The target is a bacterial nucleoside 2-deoxyribosyltransferase, and the starting design is a 78-residue minibinder with two helices.

Target sequence: MAMSEDQKECFVIMPISDAEGYDKGHFTRVYYDIIKPAVESAGHKPIRADEVVSSNLIQLDIVERLIYAPLAICDISSRNPNVFYELGIRHAFNKPVVLMKDNVTPNAFDISSFRYIEYTKEMGYRDVTSAIKQLKEFILSTVNDWNIDKGVNSIIKLLPDNKENPTNLISEFILQEAQQLCKDLNSKNLFLLEDLFKDRLNSLEQLCITKSDKLVCEYLRSKFHFQYKNQIFISE

Starting design: SKIEELIRDWNKIRERFARIMGKLSRQFIRAIAAGDVDRAEEVLREYQRRLREFDRARAEFLRELRRLIREEIRRRGQ

Folding the sequences together gives this model.
């Protein structure tokens, strides 16, 4: 089961230091009062850049998380140059990011093509409660939108179609399970299903009988590896 | 910038591998559907060989990206 340790992390890109025009500790309050509650209530583990300081190579850990974290939140308030730099890296890898901005920060770029929420800089009680709810809903919506089928399940399209299926080469059980695994491979939520996919494939391999069964299982593992590492990103 | 060029070059490499791996996937599926187990295995081994090439290319890209990020951070700290 996604036993206690399998929650996917949500990397948080935000100002760490105080900014001109903001009270001391403001962005720490944004993290603890809005971002952290929203992420945790959505079932994810928030990781802010300063929380990875225990690593000897902080900059490498930050870049690796920008590239690999399945979900990210980015607060562009105060137009911090480091935040925009990190957002640029995240965006170049076409990975999910939820934007947030306070009501006083001017738009730095055309965000109409991005999913974002707005919160109030003053962080009044009702505004904070509303921001937590909106951010949670946006996180959940972004995860669900990653369910849109973008991959190709060539095995399913070829094997069950108008051709006679050479079932004597692939066990019917393996074919059925391969079809389900191929649906998972086509899901936008592949980032969130990695451990589940690997566990199901490990179980399936124990049930392989024919040479074709084993080859199909090896193929699915190799295809998953490729698709996970080469997730759909900017192609031009 | 150097980082933008690196990312652009990496995206071209990713697209090339996607085309190669897609072609091999189609060949594998056709071999399985035809019951040609020997051909299916041959294609799968080529798929896996190309996957190892991709892994190496990705590791090189990440290493260079990390280097350029460190240079930019040092430059901005001056």
């Amino acid at each position: 089961m996604a036993m206690s340790e399998d929650q996917k992390e949500c990397f948080v890109i935000m100002p760490i230091s105080d900014a001109e025009g903001y009270d001391k500790g403001h962005f720490t309050r944004v993290y603890y009062d809005i971002i952290k509650p929203a992420v945790e209530s959505a079932g994810h583990k928030p990781i802010r850049a300063d929380e990875v300081v225990s690593s000897n190579l902080i900059q490498l850990d930050i870049v690796e998380r920008l590239i690999y974290a399945p979900l990210a939140i980015c607060d562009i308030s105060s137009r911090n140059p480091n935040v925009f730099y990190e957002l640029g890296i995240r965006h170049a890898f076409n990975k999910p990011v939820v934007l947030m901005k306070d009501n006083v920060t001017p738009n730095a770029f055309d965000i109409s093509s991005f999913r974002y929420i707005e919160y109030t800089k003053e962080m009044g009680y009702r505004d904070v409660t509303s921001a937590i709810k909106q951010l949670k809903e946006f996180i959940l919506s972004t995860v669900n939108d990653w369910n849109i089928d973008k991959g190709v399940n060539s095995i399913i399209k070829l094997l069950p179609d108008n051709k006679e299926n050479p079932t004597n080469l692939i066990s019917e059980f393996i074919l059925q399970e391969a079809q389900q695994l191929c649906k998972d491979l086509n899901s936008k939520n592949l980032f969130l299903l990695e451990d589940l996919f690997k566990d199901r494939l490990n179980s399936l391999e124990q049930l392989c009988i024919t040479k074709s069964d084993k080859l199909v299982c090896e193929y699915l593992r190799s295809k998953f590896h490729f698709q996970y590492k080469n997730q759909i990103f900017i192609s031009e | 910038s150097k980082i933008e060029e690196l990312i652009r070059d990496w995206n071209k490499i990713r697209e090339r591998f996607a085309r190669i791996m897609g072609k091999l996937s189609r060949q594998f599926i056709r071999a399985i559907a035809a019951g040609d187990v020997d051909r299916a295995e041959e294609v799968l081994r080529e798929y896996q060989r190309r996957l190892r090439e991709f892994d190496r290319a990705r590791a090189e890209f990440l290493r260079e990206l990390r280097r350029l990020i460190r240079e930019e951070i040092r430059r901005r700290g001056q």

Every structure here is a prediction, and every outcome is inferred from those structures rather than measured.

The binder lies mainly along the target's helix from Lys211 to Asn230. Binder Phe28 and Leu44 cover target Leu215 and Tyr219, while binder Phe17, Met21, Leu51 and Phe54 gather around target Phe226. Binder Glu41 and Arg45 form salt bridges with target Lys211 and Glu218, respectively. Each mutant alters the binder and is compared with the baseline, the best design so far.

Q: Leucine 51 rests against target Ser222, His225 and Phe226, while arginine 76 has no steady contact. What follows from changing leucine 51 to threonine and arginine 76 to histidine?

A: Predicted binding is about the same, so the baseline stays. Thr51 keeps only target His225, suggesting that leucine's wider reach is dispensable.

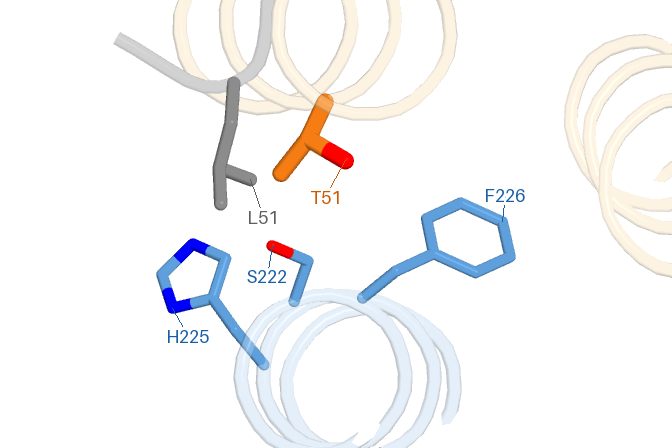
Leucine 51 to threonine beside target Ser222, His225 and Phe226, with old side chains gray, new ones orange and target residues blue. Dashes in these pictures mark polar contacts in a single prediction; the description keeps to bonds found in a majority of the models.

Q: Neither isoleucine 3 nor isoleucine 7 steadily touches the target. What if both become valine?

A: The predicted effect is neutral. The valines make no steady contact either, although the pose shifts and binder Arg14 and Arg58 lose hydrogen bonds.

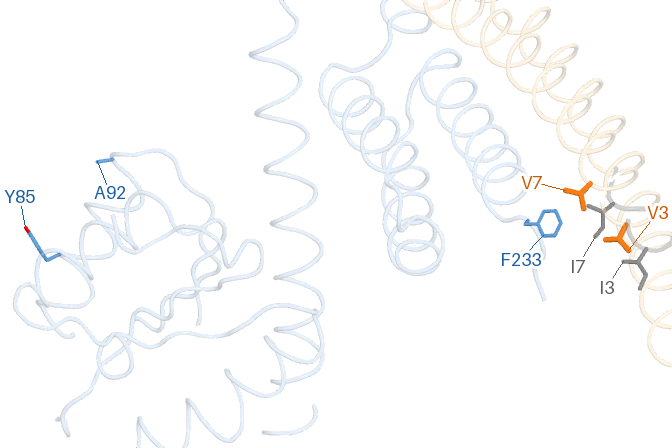
Isoleucines 3 and 7 to valine, with target Tyr85, Ala92 and Phe233.

Q: Phenylalanine 28 covers target Leu215, Val216 and Tyr219, and isoleucine 32 meets Ile170 and Val216. How do phenylalanine 28 to tyrosine and isoleucine 32 to leucine fare?

A: The mutant is predicted to bind more weakly. In a shifted pose, Tyr28 trades packing against target Leu215 and Val216 for hydrogen bonds to their backbone, and Leu32 keeps only Val216. A hydroxyl may suit this greasy patch poorly, though either substitution could be responsible.

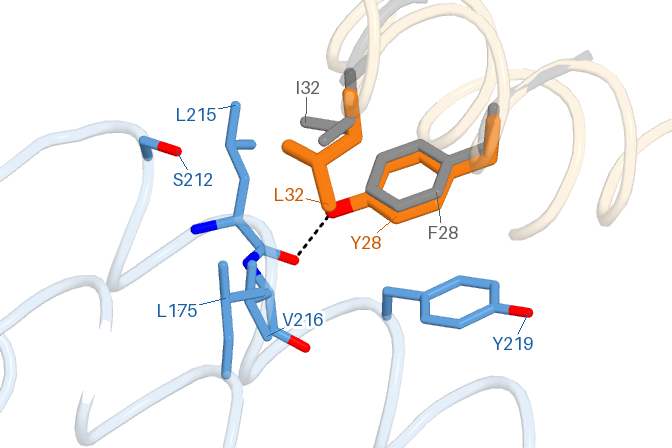
Phenylalanine 28 to tyrosine and isoleucine 32 to leucine near target Leu215, Val216 and Tyr219, with the old binder overlaid on the new pose.

Q: Glutamate 15 sits near the like charge of target Glu236, leucine 44 touches Leu215, Glu218 and Tyr219, and arginine 45 pairs with Glu218. What about glutamate 15 to tyrosine, leucine 44 to methionine and arginine 45 to glutamate?

A: Little changes in predicted binding, though the pose moves. Met44 keeps leucine's partners, while the repulsion and the salt bridge both disappear, perhaps offsetting each other.

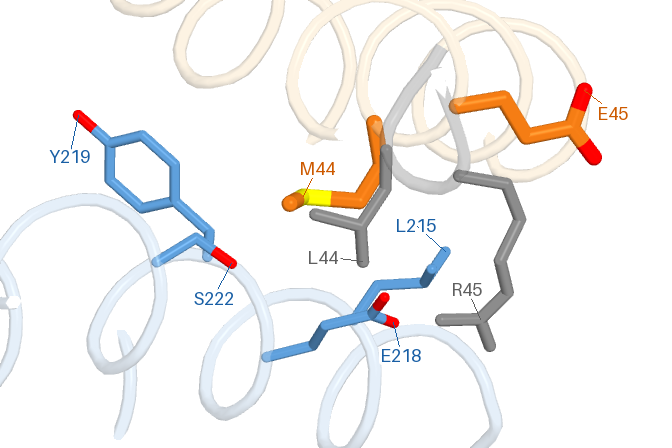
Leucine 44 to methionine and arginine 45 to glutamate, with target Leu215, Glu218 and Tyr219.

Q: Serine 25 hydrogen-bonds to target Tyr219, and isoleucine 29 touches Leu158. What comes of serine 25 to leucine with isoleucine 29 to tyrosine?

A: The predicted effect is negative. The pose shifts, Tyr29 reaches target Leu175, and Leu25 leans on Tyr219 without a hydrogen bond. Added bulk at 25 may be the problem.

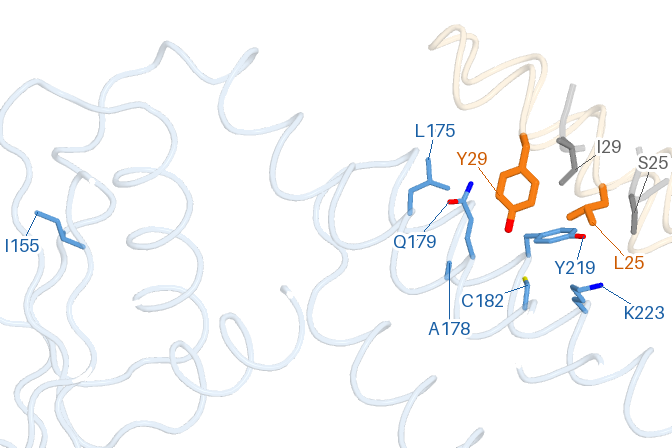
Serine 25 to leucine and isoleucine 29 to tyrosine, with target Leu175, Cys182 and Tyr219.

Q: Methionine 21 lies against target Phe226, while isoleucines 13 and 73 lack steady contacts. What happens with isoleucine 13 to threonine, methionine 21 to leucine and isoleucine 73 to arginine?

A: This mutant is predicted to bind far more weakly and cannot be placed reliably, so contacts offer no explanation. Replacing two hydrophobic residues with polar ones might unsettle the binder's own fold.

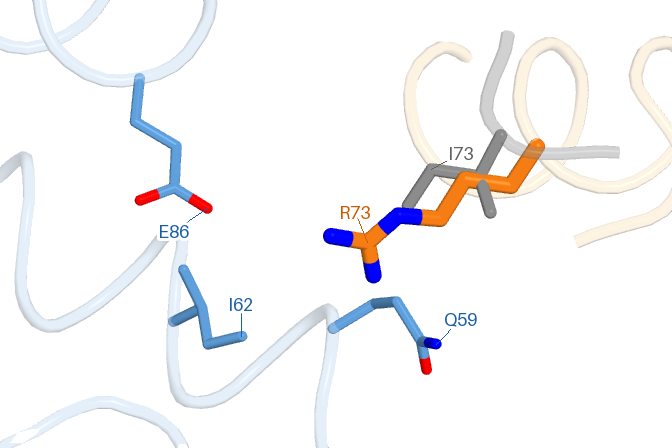
Isoleucine 73 to arginine, overlaid on the baseline pose near target Gln59, Ile62 and Glu86.

Q: Methionine 21 touches target Phe226, and alanine 33 grazes Leu159. What do methionine 21 to aspartate and alanine 33 to leucine do?

A: Predicted binding holds level, and the starting design remains the baseline. In a shifted pose, Asp21 keeps target Phe226, forms a salt bridge with Lys223 and hydrogen-bonds to Gln227, while Leu33 meets Leu175. An acid evidently fits at 21, but the new contacts bring no net gain.

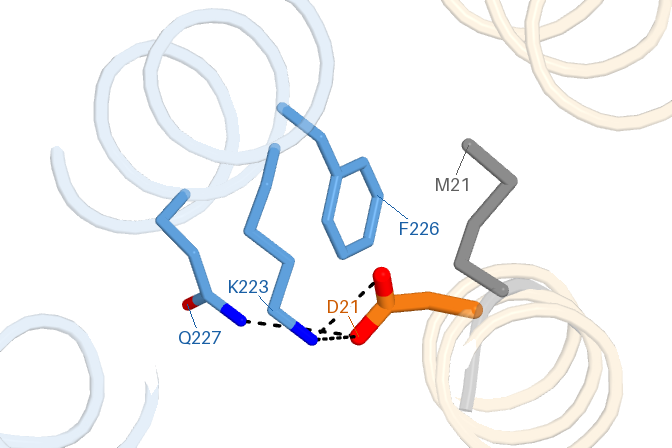
Methionine 21 to aspartate beside target Lys223, Phe226 and Gln227, with the old binder overlaid on the new pose.

Q: Serine 25 bonds to target Tyr219, and arginine 76 has no steady partner. How about serine 25 to lysine and arginine 76 to tryptophan?

A: The predicted effect is strongly negative, and no dependable pose emerges. A long, positive side chain at 25 could crowd target Tyr219 and repel Lys223, though the tryptophan cannot be ruled out.

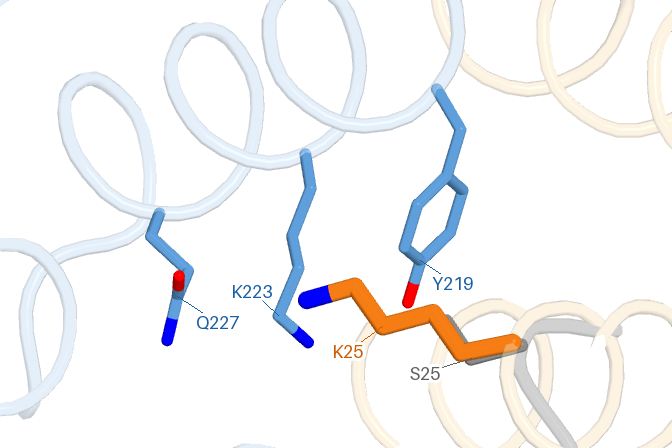
Serine 25 to lysine, overlaid on the baseline pose near target Tyr219, Lys223 and Gln227.

Q: Phenylalanine 17 contacts target Phe226, and leucine 65 brushes target Val63. What results from phenylalanine 17 to tyrosine and leucine 65 to tyrosine?

A: The mutant is predicted to bind more tightly and becomes the baseline. Tyr17 keeps target Phe226, Tyr65 has no steady contact, and the shifted pose costs binder Arg14 its hydrogen bond to target Asn230. These contacts do not explain the gain.

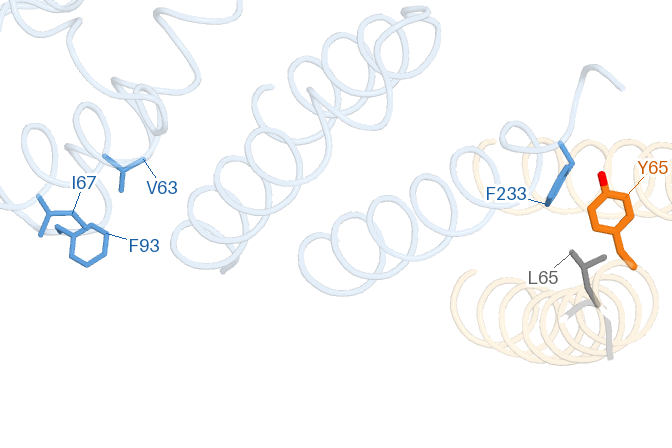
Leucine 65 to tyrosine, with target Val63, Ile67, Phe93 and Phe233.

Q: Methionine 21 still touches target Phe226, serine 25 bonds to Tyr219, and isoleucine 29 now only skims Tyr219. What of methionine 21 to glutamate, serine 25 to glycine and isoleucine 29 to phenylalanine?

A: The predicted effect is positive, and all three substitutions carry forward. Glu21 keeps target Phe226, adding a salt bridge to Lys223 and a hydrogen bond to Tyr219. Phe29 spreads across target Leu175, Ala178, Cys182 and Tyr219, which Gly25 hardly touches. Glycine may leave room for its neighbors to make these contacts, but no single substitution can claim the credit.

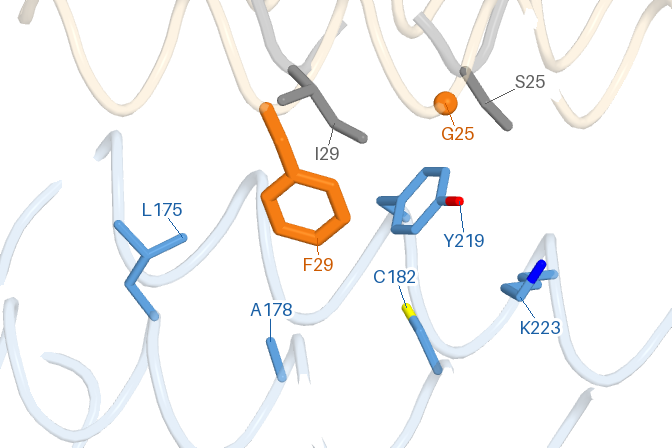
Serine 25 to glycine and isoleucine 29 to phenylalanine, with target Leu175, Ala178, Cys182 and Tyr219.

Q: Tyrosine 47 lies along target Tyr219, Ser222 and Lys223, arginine 58 rests by the like-charged Lys229, and phenylalanine 61 touches Phe233. How do tyrosine 47 to arginine, arginine 58 to aspartate and phenylalanine 61 to leucine compare?

A: Together they are predicted to weaken binding. Arg47 hydrogen-bonds to target Ser222 and Asp58 pairs with Lys229, but Leu61 loses Phe233. The polar gains may not repay the loss of two aromatic rings, especially with a positive charge now beside target Lys223.

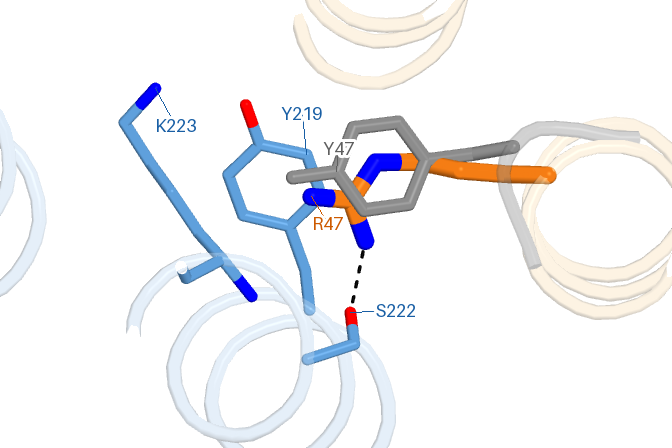
Tyrosine 47 to arginine beside target Tyr219, Ser222 and Lys223.

Q: Glycine 25 skims target Tyr219, isoleucine 32 nestles among Leu175, Ser212 and Val216, and tyrosine 47 spans Tyr219, Ser222 and Lys223. What follows from glycine 25 to leucine, isoleucine 32 to glutamine and tyrosine 47 to leucine?

A: Predicted binding is far weaker, with no trustworthy placement. Bulk at 25, a polar group in the largely hydrophobic site at 32 and the missing ring at 47 are all plausible causes.

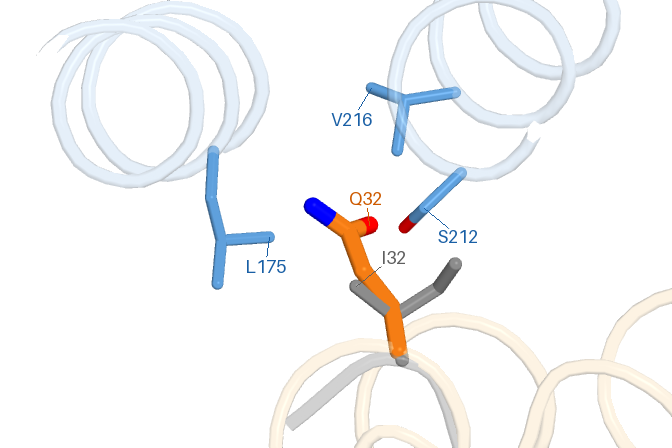
Isoleucine 32 to glutamine, overlaid on the baseline pose near target Leu175, Ser212 and Val216.

Q: Glutamate 42 has no steady contact, while glutamine 48 hydrogen-bonds to target Glu218 and Ser222. What about glutamate 42 to arginine and glutamine 48 to methionine?

A: The predicted effect is negligible. Arg42 finds no partner and Met48 merely brushes target Ser222, so glutamine's hydrogen bonds appear to add little.

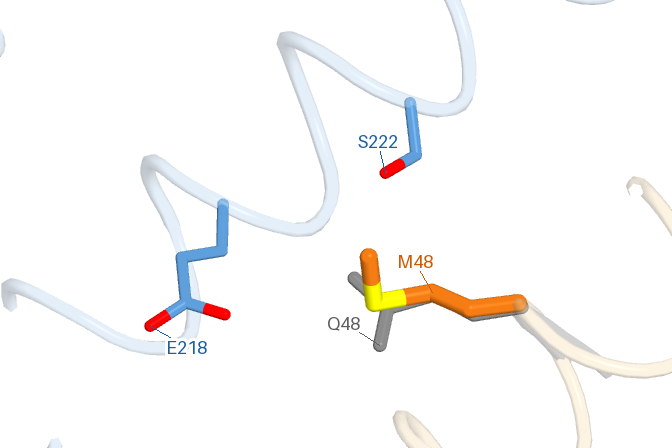
Glutamine 48 to methionine beside target Glu218 and Ser222.

Q: Arginine 14 bonds to target Asn230, isoleucine 32 meets Leu175, Ser212 and Val216, and phenylalanine 61 touches Phe233. What do arginine 14 to glutamine, isoleucine 32 to histidine and phenylalanine 61 to isoleucine bring?

A: The mutant is predicted to bind more weakly. The pose shifts, Gln14 loses target Asn230 and Ile61 loses Phe233. His32 keeps isoleucine's partners and hydrogen-bonds to target Ser212, which apparently cannot make up for the losses.

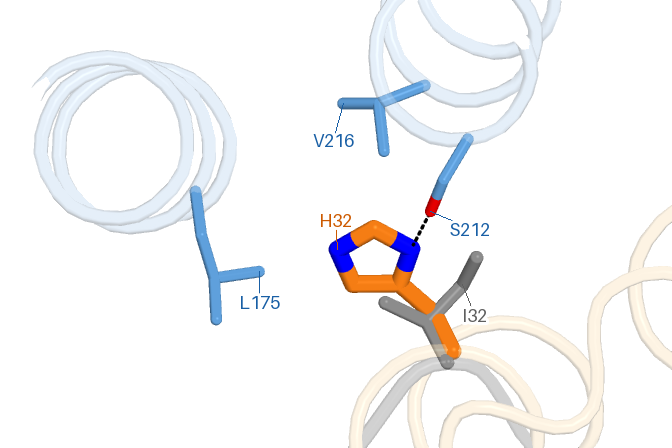
Isoleucine 32 to histidine near target Leu175, Ser212 and Val216, with the old binder overlaid on the new pose.

Q: Tryptophan 10 grazes target Phe233, and leucine 51 touches Ser222 and Phe226. What happens with tryptophan 10 to phenylalanine and leucine 51 to alanine?

A: Tighter binding is predicted, and this mutant becomes the baseline. Neither new residue steadily touches the target and some contacts elsewhere vanish, so the contacts do not account for the gain. Alanine's preference for helices might contribute.

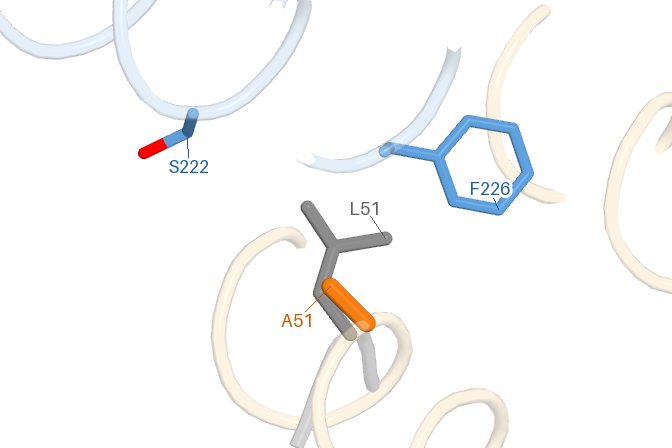
Leucine 51 to alanine beside target Ser222 and Phe226.

Q: Isoleucine 13 has no steady contact, and glutamine 48 still bonds to target Glu218 and Ser222. How does isoleucine 13 to valine fare with glutamine 48 to methionine?

A: Predicted binding is essentially unchanged. Met48 again gives up the hydrogen bonds, while binder Glu21 regains one to target Tyr219.

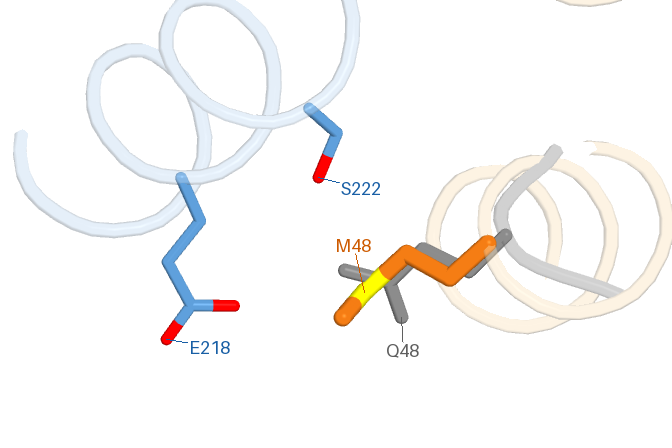
Glutamine 48 to methionine, with target Glu218 and Ser222.

Q: Alanine 18 lightly touches target Phe226, lysine 23 has no steady partner, and glutamine 48 bonds to Glu218 and Ser222. What comes of alanine 18 to valine, lysine 23 to arginine and glutamine 48 to methionine?

A: The predicted effect is negative. Val18 presses against target Phe226, and binder Arg14 loses its bond to the backbone of target Asn230. Met48 has been tolerated twice, so suspicion falls more on the valine, which is bulkier than alanine and less suited to a helix.

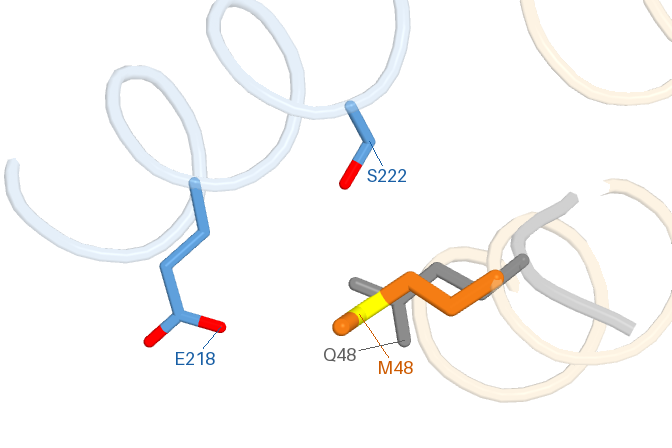
Glutamine 48 to methionine next to target Glu218 and Ser222.

Q: Isoleucine 32 now touches only target Val216, and arginine 45 pairs with Glu218. What results from isoleucine 32 to phenylalanine and arginine 45 to lysine?

A: The mutant is predicted to bind far more weakly. Phe32 contacts target Leu175, Ser212 and Val216, while Lys45 loses the salt bridge. An earlier mutant lost that bridge without a net penalty, so an oversized ring at 32 is the likelier cause.

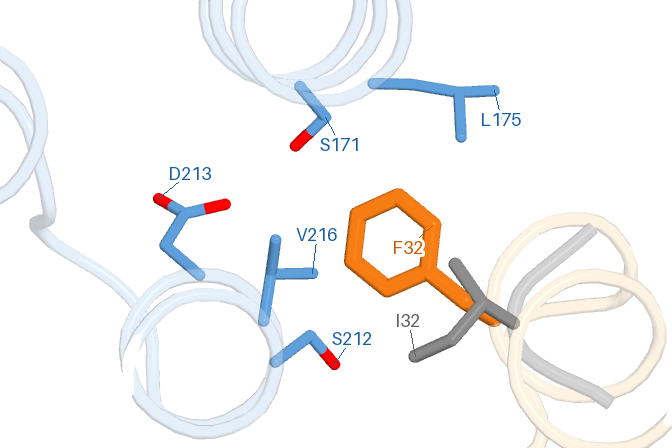
Isoleucine 32 to phenylalanine, with target Leu175, Ser212 and Val216.

The best design overall carries Phe10, Tyr17, Glu21, Gly25, Phe29, Ala51 and Tyr65. It is predicted to bind far more tightly than the starting design, with a confidently modelled interface.

Final design: SKIEELIRDFNKIRERYARIEGKLGRQFFRAIAAGDVDRAEEVLREYQRRAREFDRARAEFLREYRRLIREEIRRRGQ

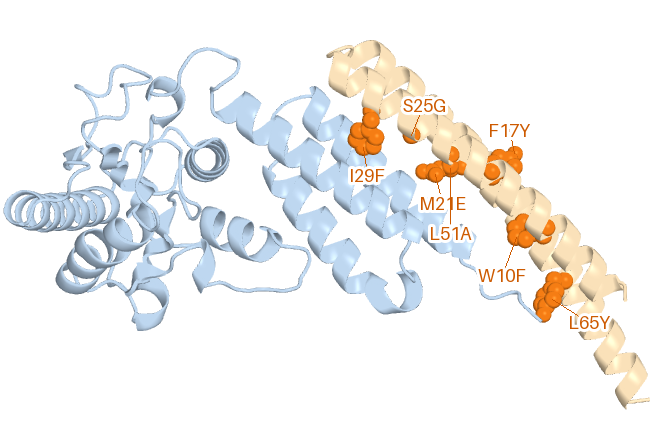
The final complex, with the target pale blue, the binder pale orange and side chains that differ from the start as orange spheres.

Against this target, the predictions favor broad aromatic packing. Binder Phe28 covers target Leu215, Val216 and Tyr219, and binder Phe29 extends to Leu175, Ala178, Gln179 and Cys182. Binder Tyr47 lies along target Tyr219, Ser222 and Lys223, while binder Tyr17 and Phe54 flank target Phe226. Around these rings, the best design pairs binder Glu21, Glu41, Arg45 and Asp55 with target Lys223, Lys211, Glu218 and Lys229, respectively.

The predictions also favor glycine or serine at binder position 25 and isoleucine at 32, and they allow alanine at 51 and methionine at 48. They argue against bulk at 25, replacing Ile32, and giving up the rings at 47 and 61, although each of these was tried only alongside other substitutions. Extra hydrogen bonds or salt bridges are not reliably favored, particularly when they come at the expense of hydrophobic fit.